Biochemist: A phenylalanine stands out at this site, sitting on a helix with a second one right beside it. The target is coiled-coil-helix-coiled-coil-helix domain-containing protein 7 from Ixodes, and the binder is a nanobody.

Target: MSPTDAGKSRTRAEKATSQELNNPCLKEQKLSLKCLDDNGYDKEKCTFFFVNYNVCQKFWLSIMKERKGLGIEPALPPPEEREGIKKDRLYKAQKS

Starting nanobody: QVQLQESGGGLVQAGGSLRLTCALSERISGNWALGWFRQPPGKEREFVASLLLQFGPTHYTDSVKGRFTISRDNAENTLYLQMNSLKTEDTAVYYCAASPGFALIEPEEYAYWGQGTQVTVSS

Structural biologist: That is target F48, next to F49. The nanobody's CDR2 covers the pair, CDR3 stretches from target K27 to Q94, and CDR1 touches target V55 and Q94. Numbering is sequential along each chain, without an antibody scheme. However plausible they sound, these structures and binding effects are computed, never measured. Each mutant is compared with the template, meaning the best design so far.

Biochemist: Is I105L predicted to bind better than the starting template, worse, or the same?

Structural biologist: Better, so it is carried forward. In CDR3, I105 has no consistent contact with the target, whereas leucine rests against target F49. Branching farther from the backbone probably helps this hydrophobic side chain meet the ring.

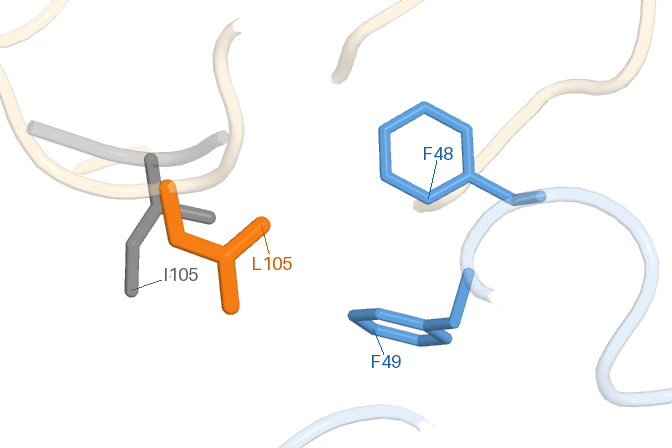
I105L beside target F48 and F49, with the old side chain gray, the new one orange and target residues blue. Here and below, any dashes link polar atoms that lie close in one sampled model; the description keeps to bonds found in a majority of the models.

Biochemist: How does predicted affinity change with G101E?

Structural biologist: It falls. G101 in CDR3 only grazes target V55 and L90. Glutamate reaches target F59 and L90, but puts a charge against hydrophobic groups. Binder F102 also loses its backbone hydrogen bond to target K86, so the loop may need glycine's compactness or flexibility.

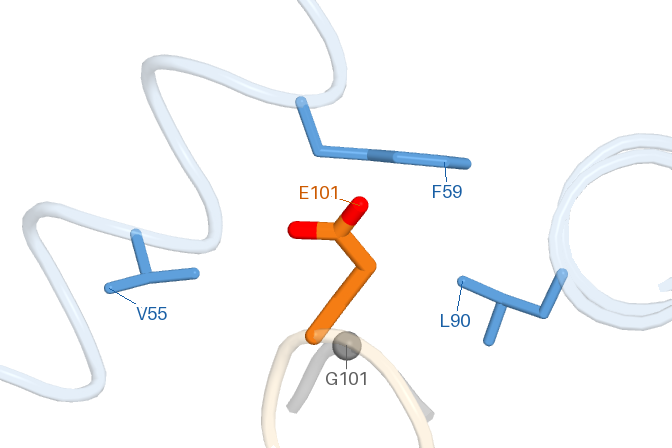
G101E with target V55, F59 and L90.

Biochemist: Can P57L be regarded as beneficial?

Structural biologist: No, it is predicted to be detrimental. Both residues at this CDR2 position touch target T47, F48 and V51. Farther off, binder L104 loses target F49 and N52, and the bond to target K86 disappears. Proline's rigidity may help seat the whole binder.

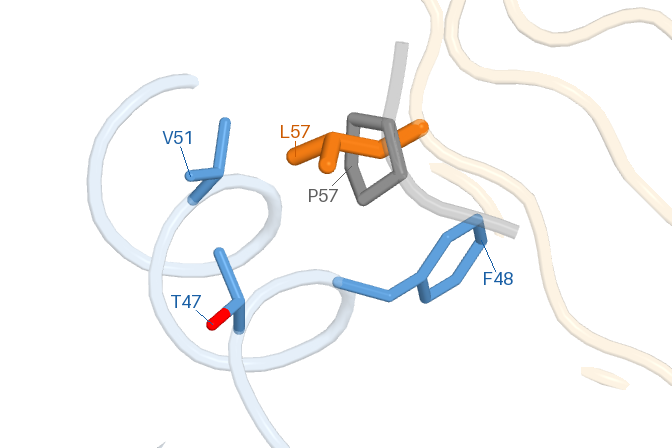
P57L with target T47, F48 and V51.

Biochemist: Is S50G likely to strengthen binding?

Structural biologist: Yes, the prediction improves, and G50 joins the template. Serine in CDR2 lies against target F48, while glycine hardly reaches it. The contacts don't explain the gain, though removing a polar hydroxyl may give the ring more comfortable room.

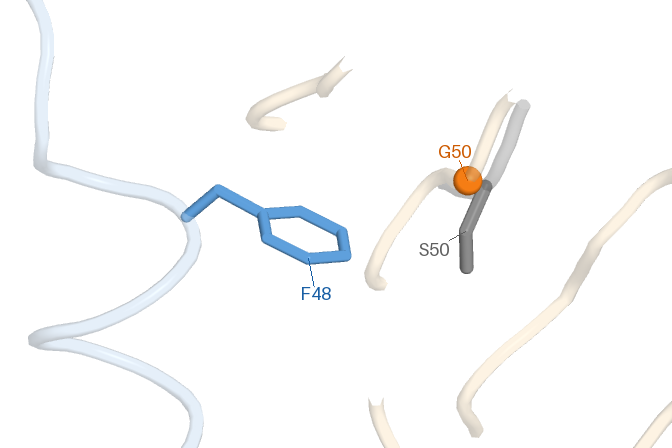
S50G next to target F48.

Biochemist: Where does G50R/L52G rank against that template?

Structural biologist: Far worse in the prediction, with no reliable binding pose to inspect. In the template, CDR2's L52 covers target F48, V51 and N52. This mutant removes that side chain and introduces a long, charged one near F48; either could be responsible.

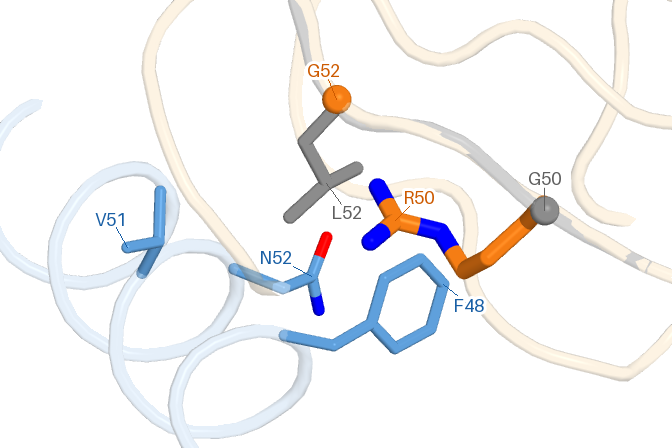
G50R/L52G laid onto the template's pose, with target F48, V51 and N52.

Biochemist: What does L52N do to predicted affinity?

Structural biologist: It lowers it. Of leucine's three target partners, asparagine keeps only V51. The two side chains are similar in size, so I infer that this patch favors a hydrophobic one over a polar amide.

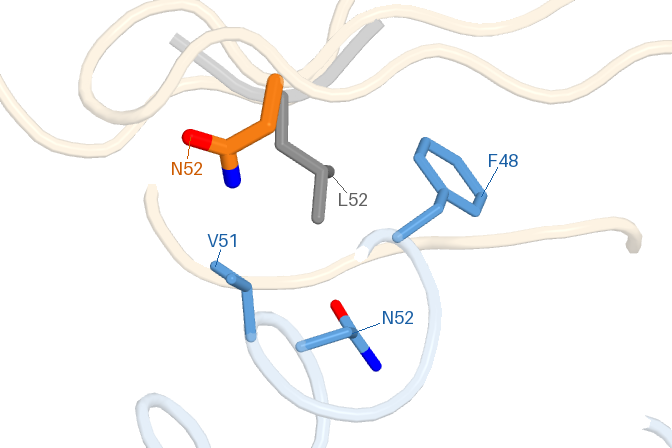
Binder L52N with target F48, V51 and N52.

Biochemist: Does A103Y help engage the target?

Structural biologist: No, the computed effect is strongly detrimental. This CDR3 position keeps its backbone hydrogen bond to target N52, and tyrosine adds contact with target F48. However, binder L104 leaves both F48 and F49, and the bond to target K86 goes. The ring probably displaces its neighbors.

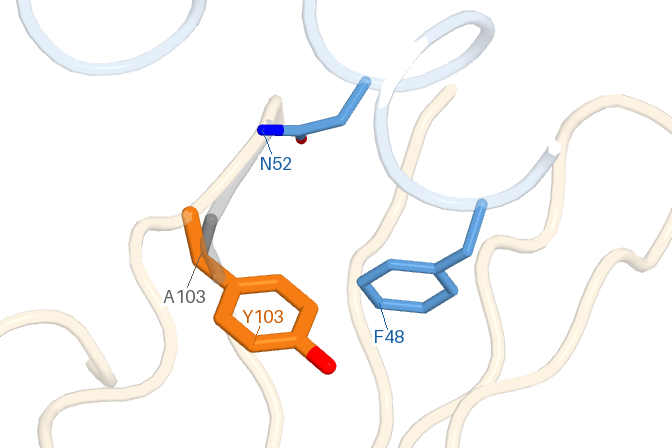
A103Y with target F48 and N52.

Biochemist: Should we expect tighter binding from W32Y?

Structural biologist: No, predicted binding is much weaker. Tyrosine still touches target Q94 from CDR1, as tryptophan does, but binder N31, Q54 and P100 lose target V55, V51 and Q94, respectively. The larger ring may support all three loops.

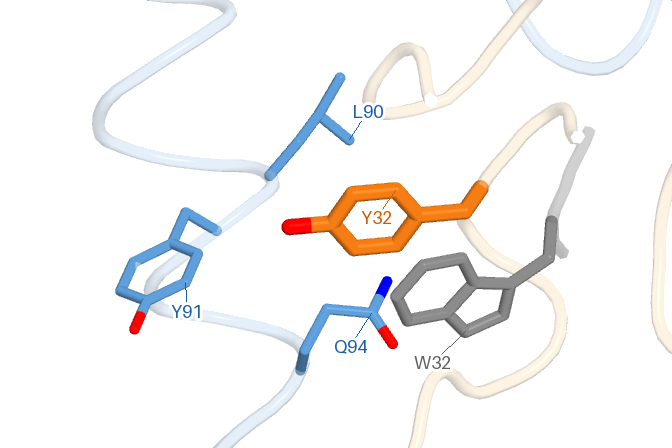
W32Y with target L90, Y91 and Q94.

Biochemist: Does W32Y/L104I come out better, worse, or the same?

Structural biologist: Much worse, by prediction. Y32 now merely brushes target L90. In CDR3, L104 contacts target L31, F48, F49 and N52, whereas isoleucine just skims N52. Since W32Y alone already costs so much, isoleucine's share is unclear.

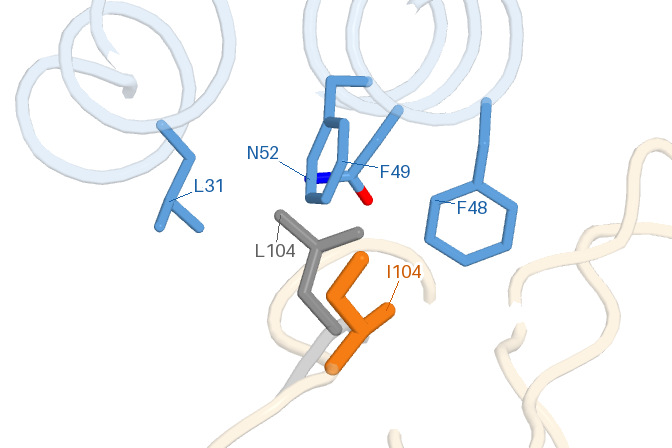
L104I with target L31, F48, F49 and N52.

Biochemist: Describe the change in predicted affinity from P100S.

Structural biologist: It drops. CDR3's proline lies against target L90, Y91 and Q94, while serine makes only glancing contact with L90 and Q94. Binder Y112 gains a hydrogen bond to target Q94, but the one to K86 is lost. Proline likely supplies both nonpolar surface and loop stiffness.

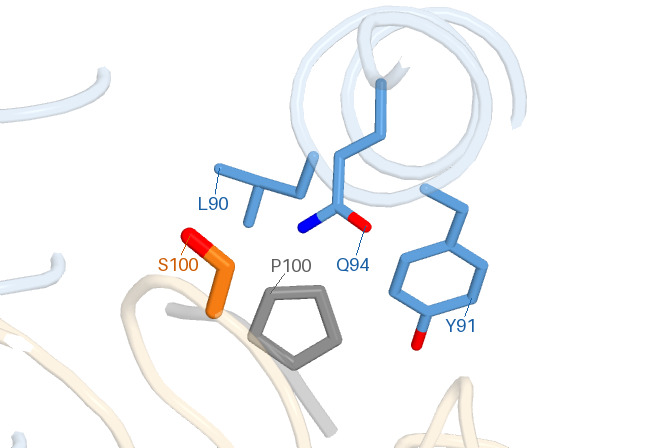
P100S with target L90, Y91 and Q94.

Biochemist: Would H59L count as beneficial?

Structural biologist: No, it is modelled as highly detrimental. Histidine and leucine both touch target F48 and F49 from CDR2, and binder Q54 loses target V51. Those contacts hardly explain so large a drop, but a flat ring may suit the phenylalanines better than a branched chain.

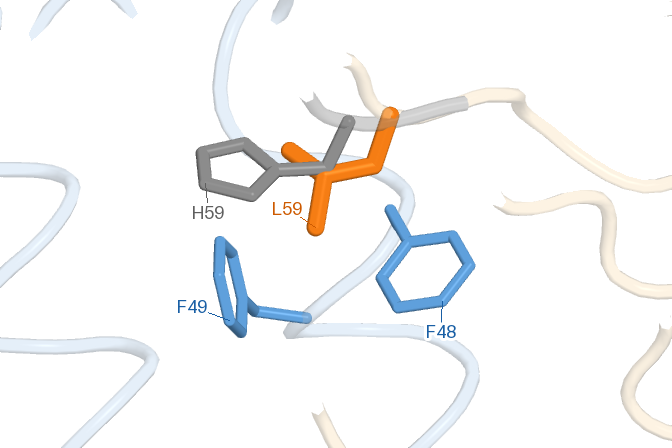
H59L against target F48 and F49.

Biochemist: Is L105R likely to bind more tightly?

Structural biologist: No, it is expected to bind far more weakly. Arginine all but abandons leucine's contact with target F49. A charged side chain seems a poor match for this hydrophobic spot.

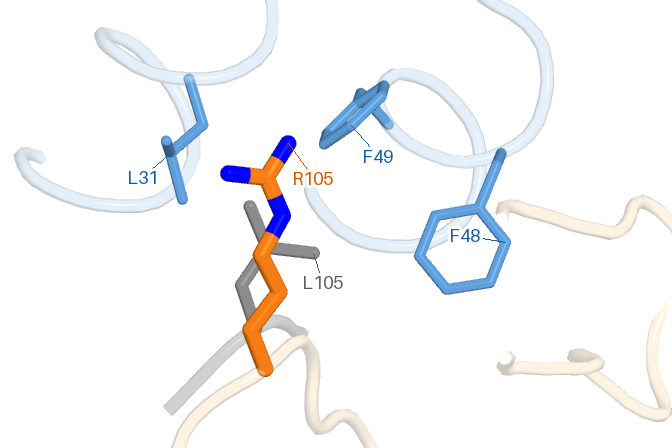
L105R with target L31, F48 and F49.

Biochemist: How does F102Y/L104N compare with the template?

Structural biologist: It is predicted to bind better, and both substitutions are carried forward. In CDR3, Y102 keeps phenylalanine's contacts with target E28, V55, C56, F59 and K86, including the backbone bond to K86. It adds contact with target N52 and a hydrogen bond to target W60, plausibly through its hydroxyl. Binder N104 gives up target F48 and F49, keeps L31 and N52, and hydrogen-bonds to N52. The new polar pairings may explain the gain, but neither substitution can be credited separately.

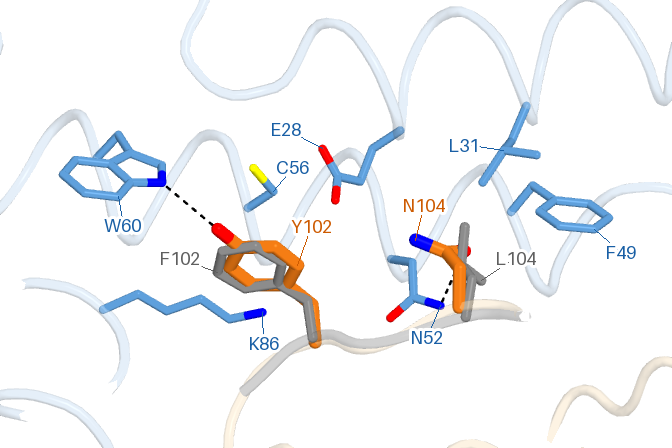
F102Y/L104N with target E28, L31, F49, N52, C56, W60 and K86.

Biochemist: Which way does predicted affinity move with G50S/G101D?

Structural biologist: Down. Serine regains target F48 and aspartate meets target F59, while binder P100 and A111 both lose target Y91. The result agrees with the earlier preference for glycine at each position, without showing which matters more.

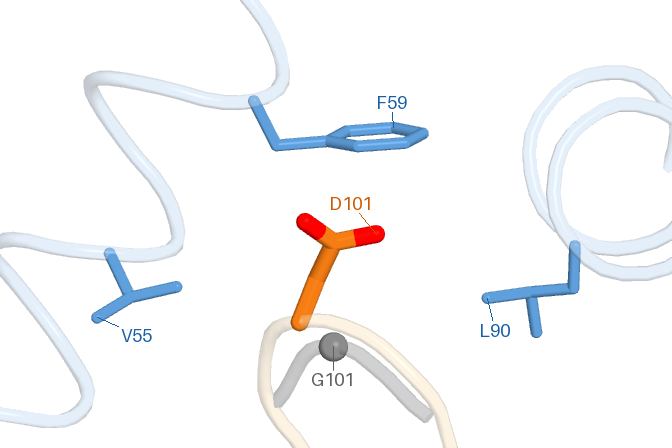
G101D with target V55, F59 and L90.

Biochemist: Can G50L/Y110F be considered an advantage?

Structural biologist: No, the predicted penalty is large. Leucine presses on target F48, and binder Q54 loses target V51. In CDR3, Y110's faint contact with target Y91 fades with phenylalanine. Crowding near F48 is plausible, but the two effects aren't separated.

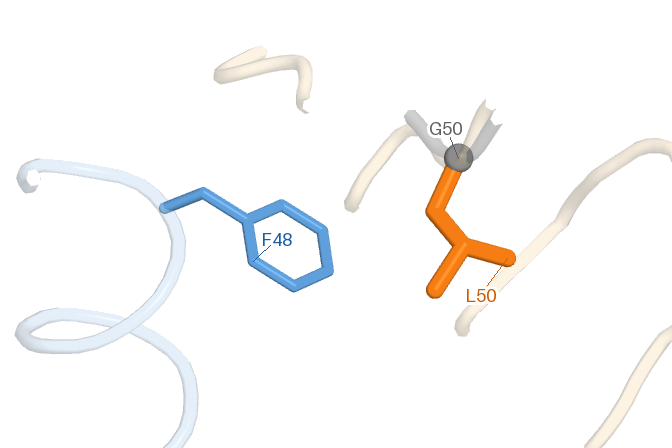
G50L next to target F48.

Biochemist: Is G50R alone likely to strengthen binding?

Structural biologist: No, it greatly weakens predicted binding. Arginine reaches target F48, but binder Q54 and P100 lose target V51 and Y91. Every residue tried here besides glycine touches F48 more and belongs to a lower-ranked design, suggesting that the ring needs space.

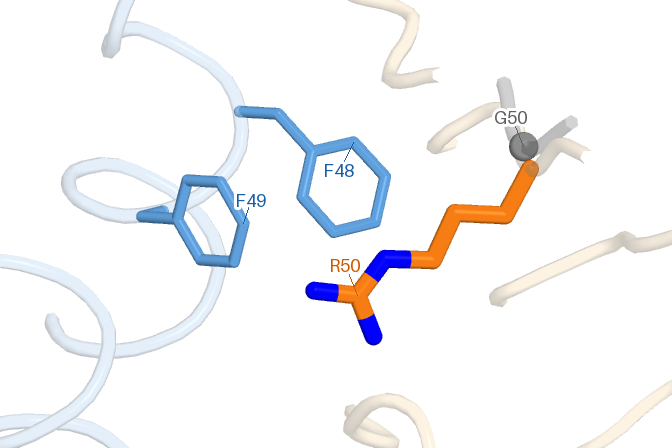
G50R with target F48 and F49.

Biochemist: Is N31S/L105I better, worse, or the same?

Structural biologist: About the same in the prediction, so the template stays. Serine keeps asparagine's CDR1 contact with target V55. Isoleucine now reaches target F49, which it did not do reliably in the starting design. Making that contact may matter more than which isomer makes it, though N31S could mask a difference.

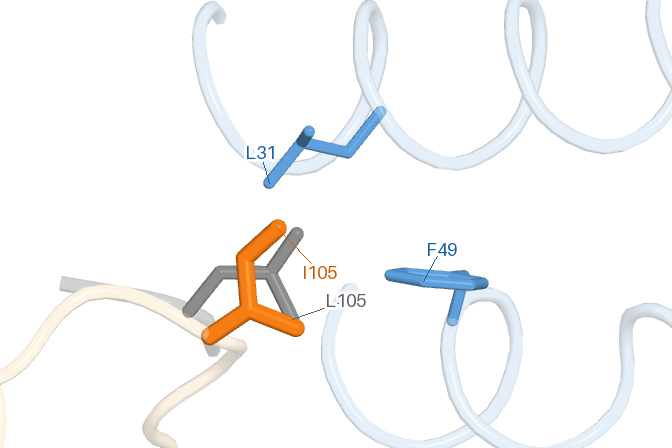
L105I with target L31 and F49.

Biochemist: What happens to predicted affinity with N104V?

Structural biologist: It holds roughly steady, and the template keeps asparagine. Valine gives up target L31 and the hydrogen bond to target N52, but still touches N52 and gains F48 and F49. Hydrophobic contact apparently can stand in for that bond.

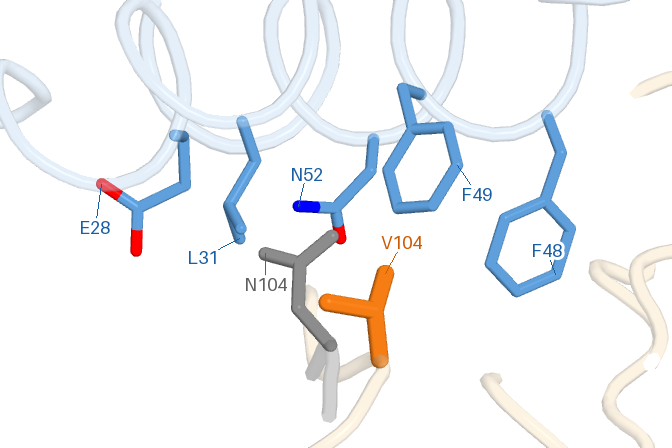
N104V with target E28, L31, F48, F49 and N52.

Biochemist: Can H59W be regarded as beneficial?

Structural biologist: No, it is predicted to make little difference, so histidine remains. Tryptophan retains target F48 and F49 and adds C35, while binder Q54 loses target V51. Set beside the leucine result, this suggests that an aromatic ring matters here and extra size adds little.

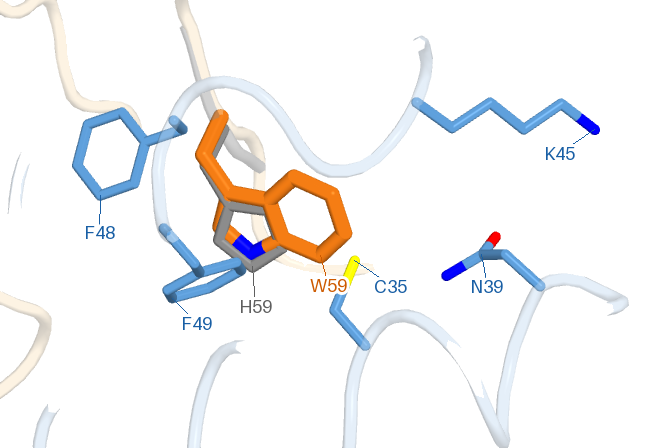
H59W with target C35, N39, K45, F48 and F49.

Biochemist: Which design is best overall?

Structural biologist: The one carrying S50G/F102Y/L104N/I105L. It is predicted to bind far better than the starting nanobody, with a confidently modelled interface.

Its sequence: QVQLQESGGGLVQAGGSLRLTCALSERISGNWALGWFRQPPGKEREFVAGLLLQFGPTHYTDSVKGRFTISRDNAENTLYLQMNSLKTEDTAVYYCAASPGYANLEPEEYAYWGQGTQVTVSS

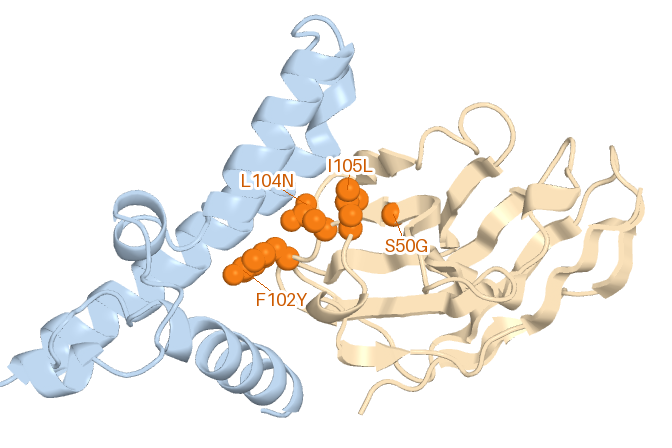
The final complex, with the target pale blue, the binder pale orange and side chains that differ from the start as orange spheres.

Biochemist: So what does this target want from a binder?

Structural biologist: Around target F48, F49 and V51, the predictions favor close hydrophobic cover without crowding. On the binder, that means leucine at 52, proline at 57, an aromatic ring at 59, leucine or perhaps isoleucine at 105, and glycine at 50 to leave room.

In CDR3 they favor P100 against target L90, Y91 and Q94, then the small G101 and A103 flanking an aromatic residue at 102. In the best design that is tyrosine, hydrogen-bonded to target W60, with the loop's backbone bonded to target K86 and N52. Binder position 104 accepts asparagine or valine, and CDR1 does better with tryptophan than tyrosine at 32.

They argue against bulk at binder positions 50 and 103, acidic side chains at 101, arginine at 105, and polar replacements for L52 or P100. An added contact is no guarantee of higher predicted affinity, especially when neighboring residues lose theirs.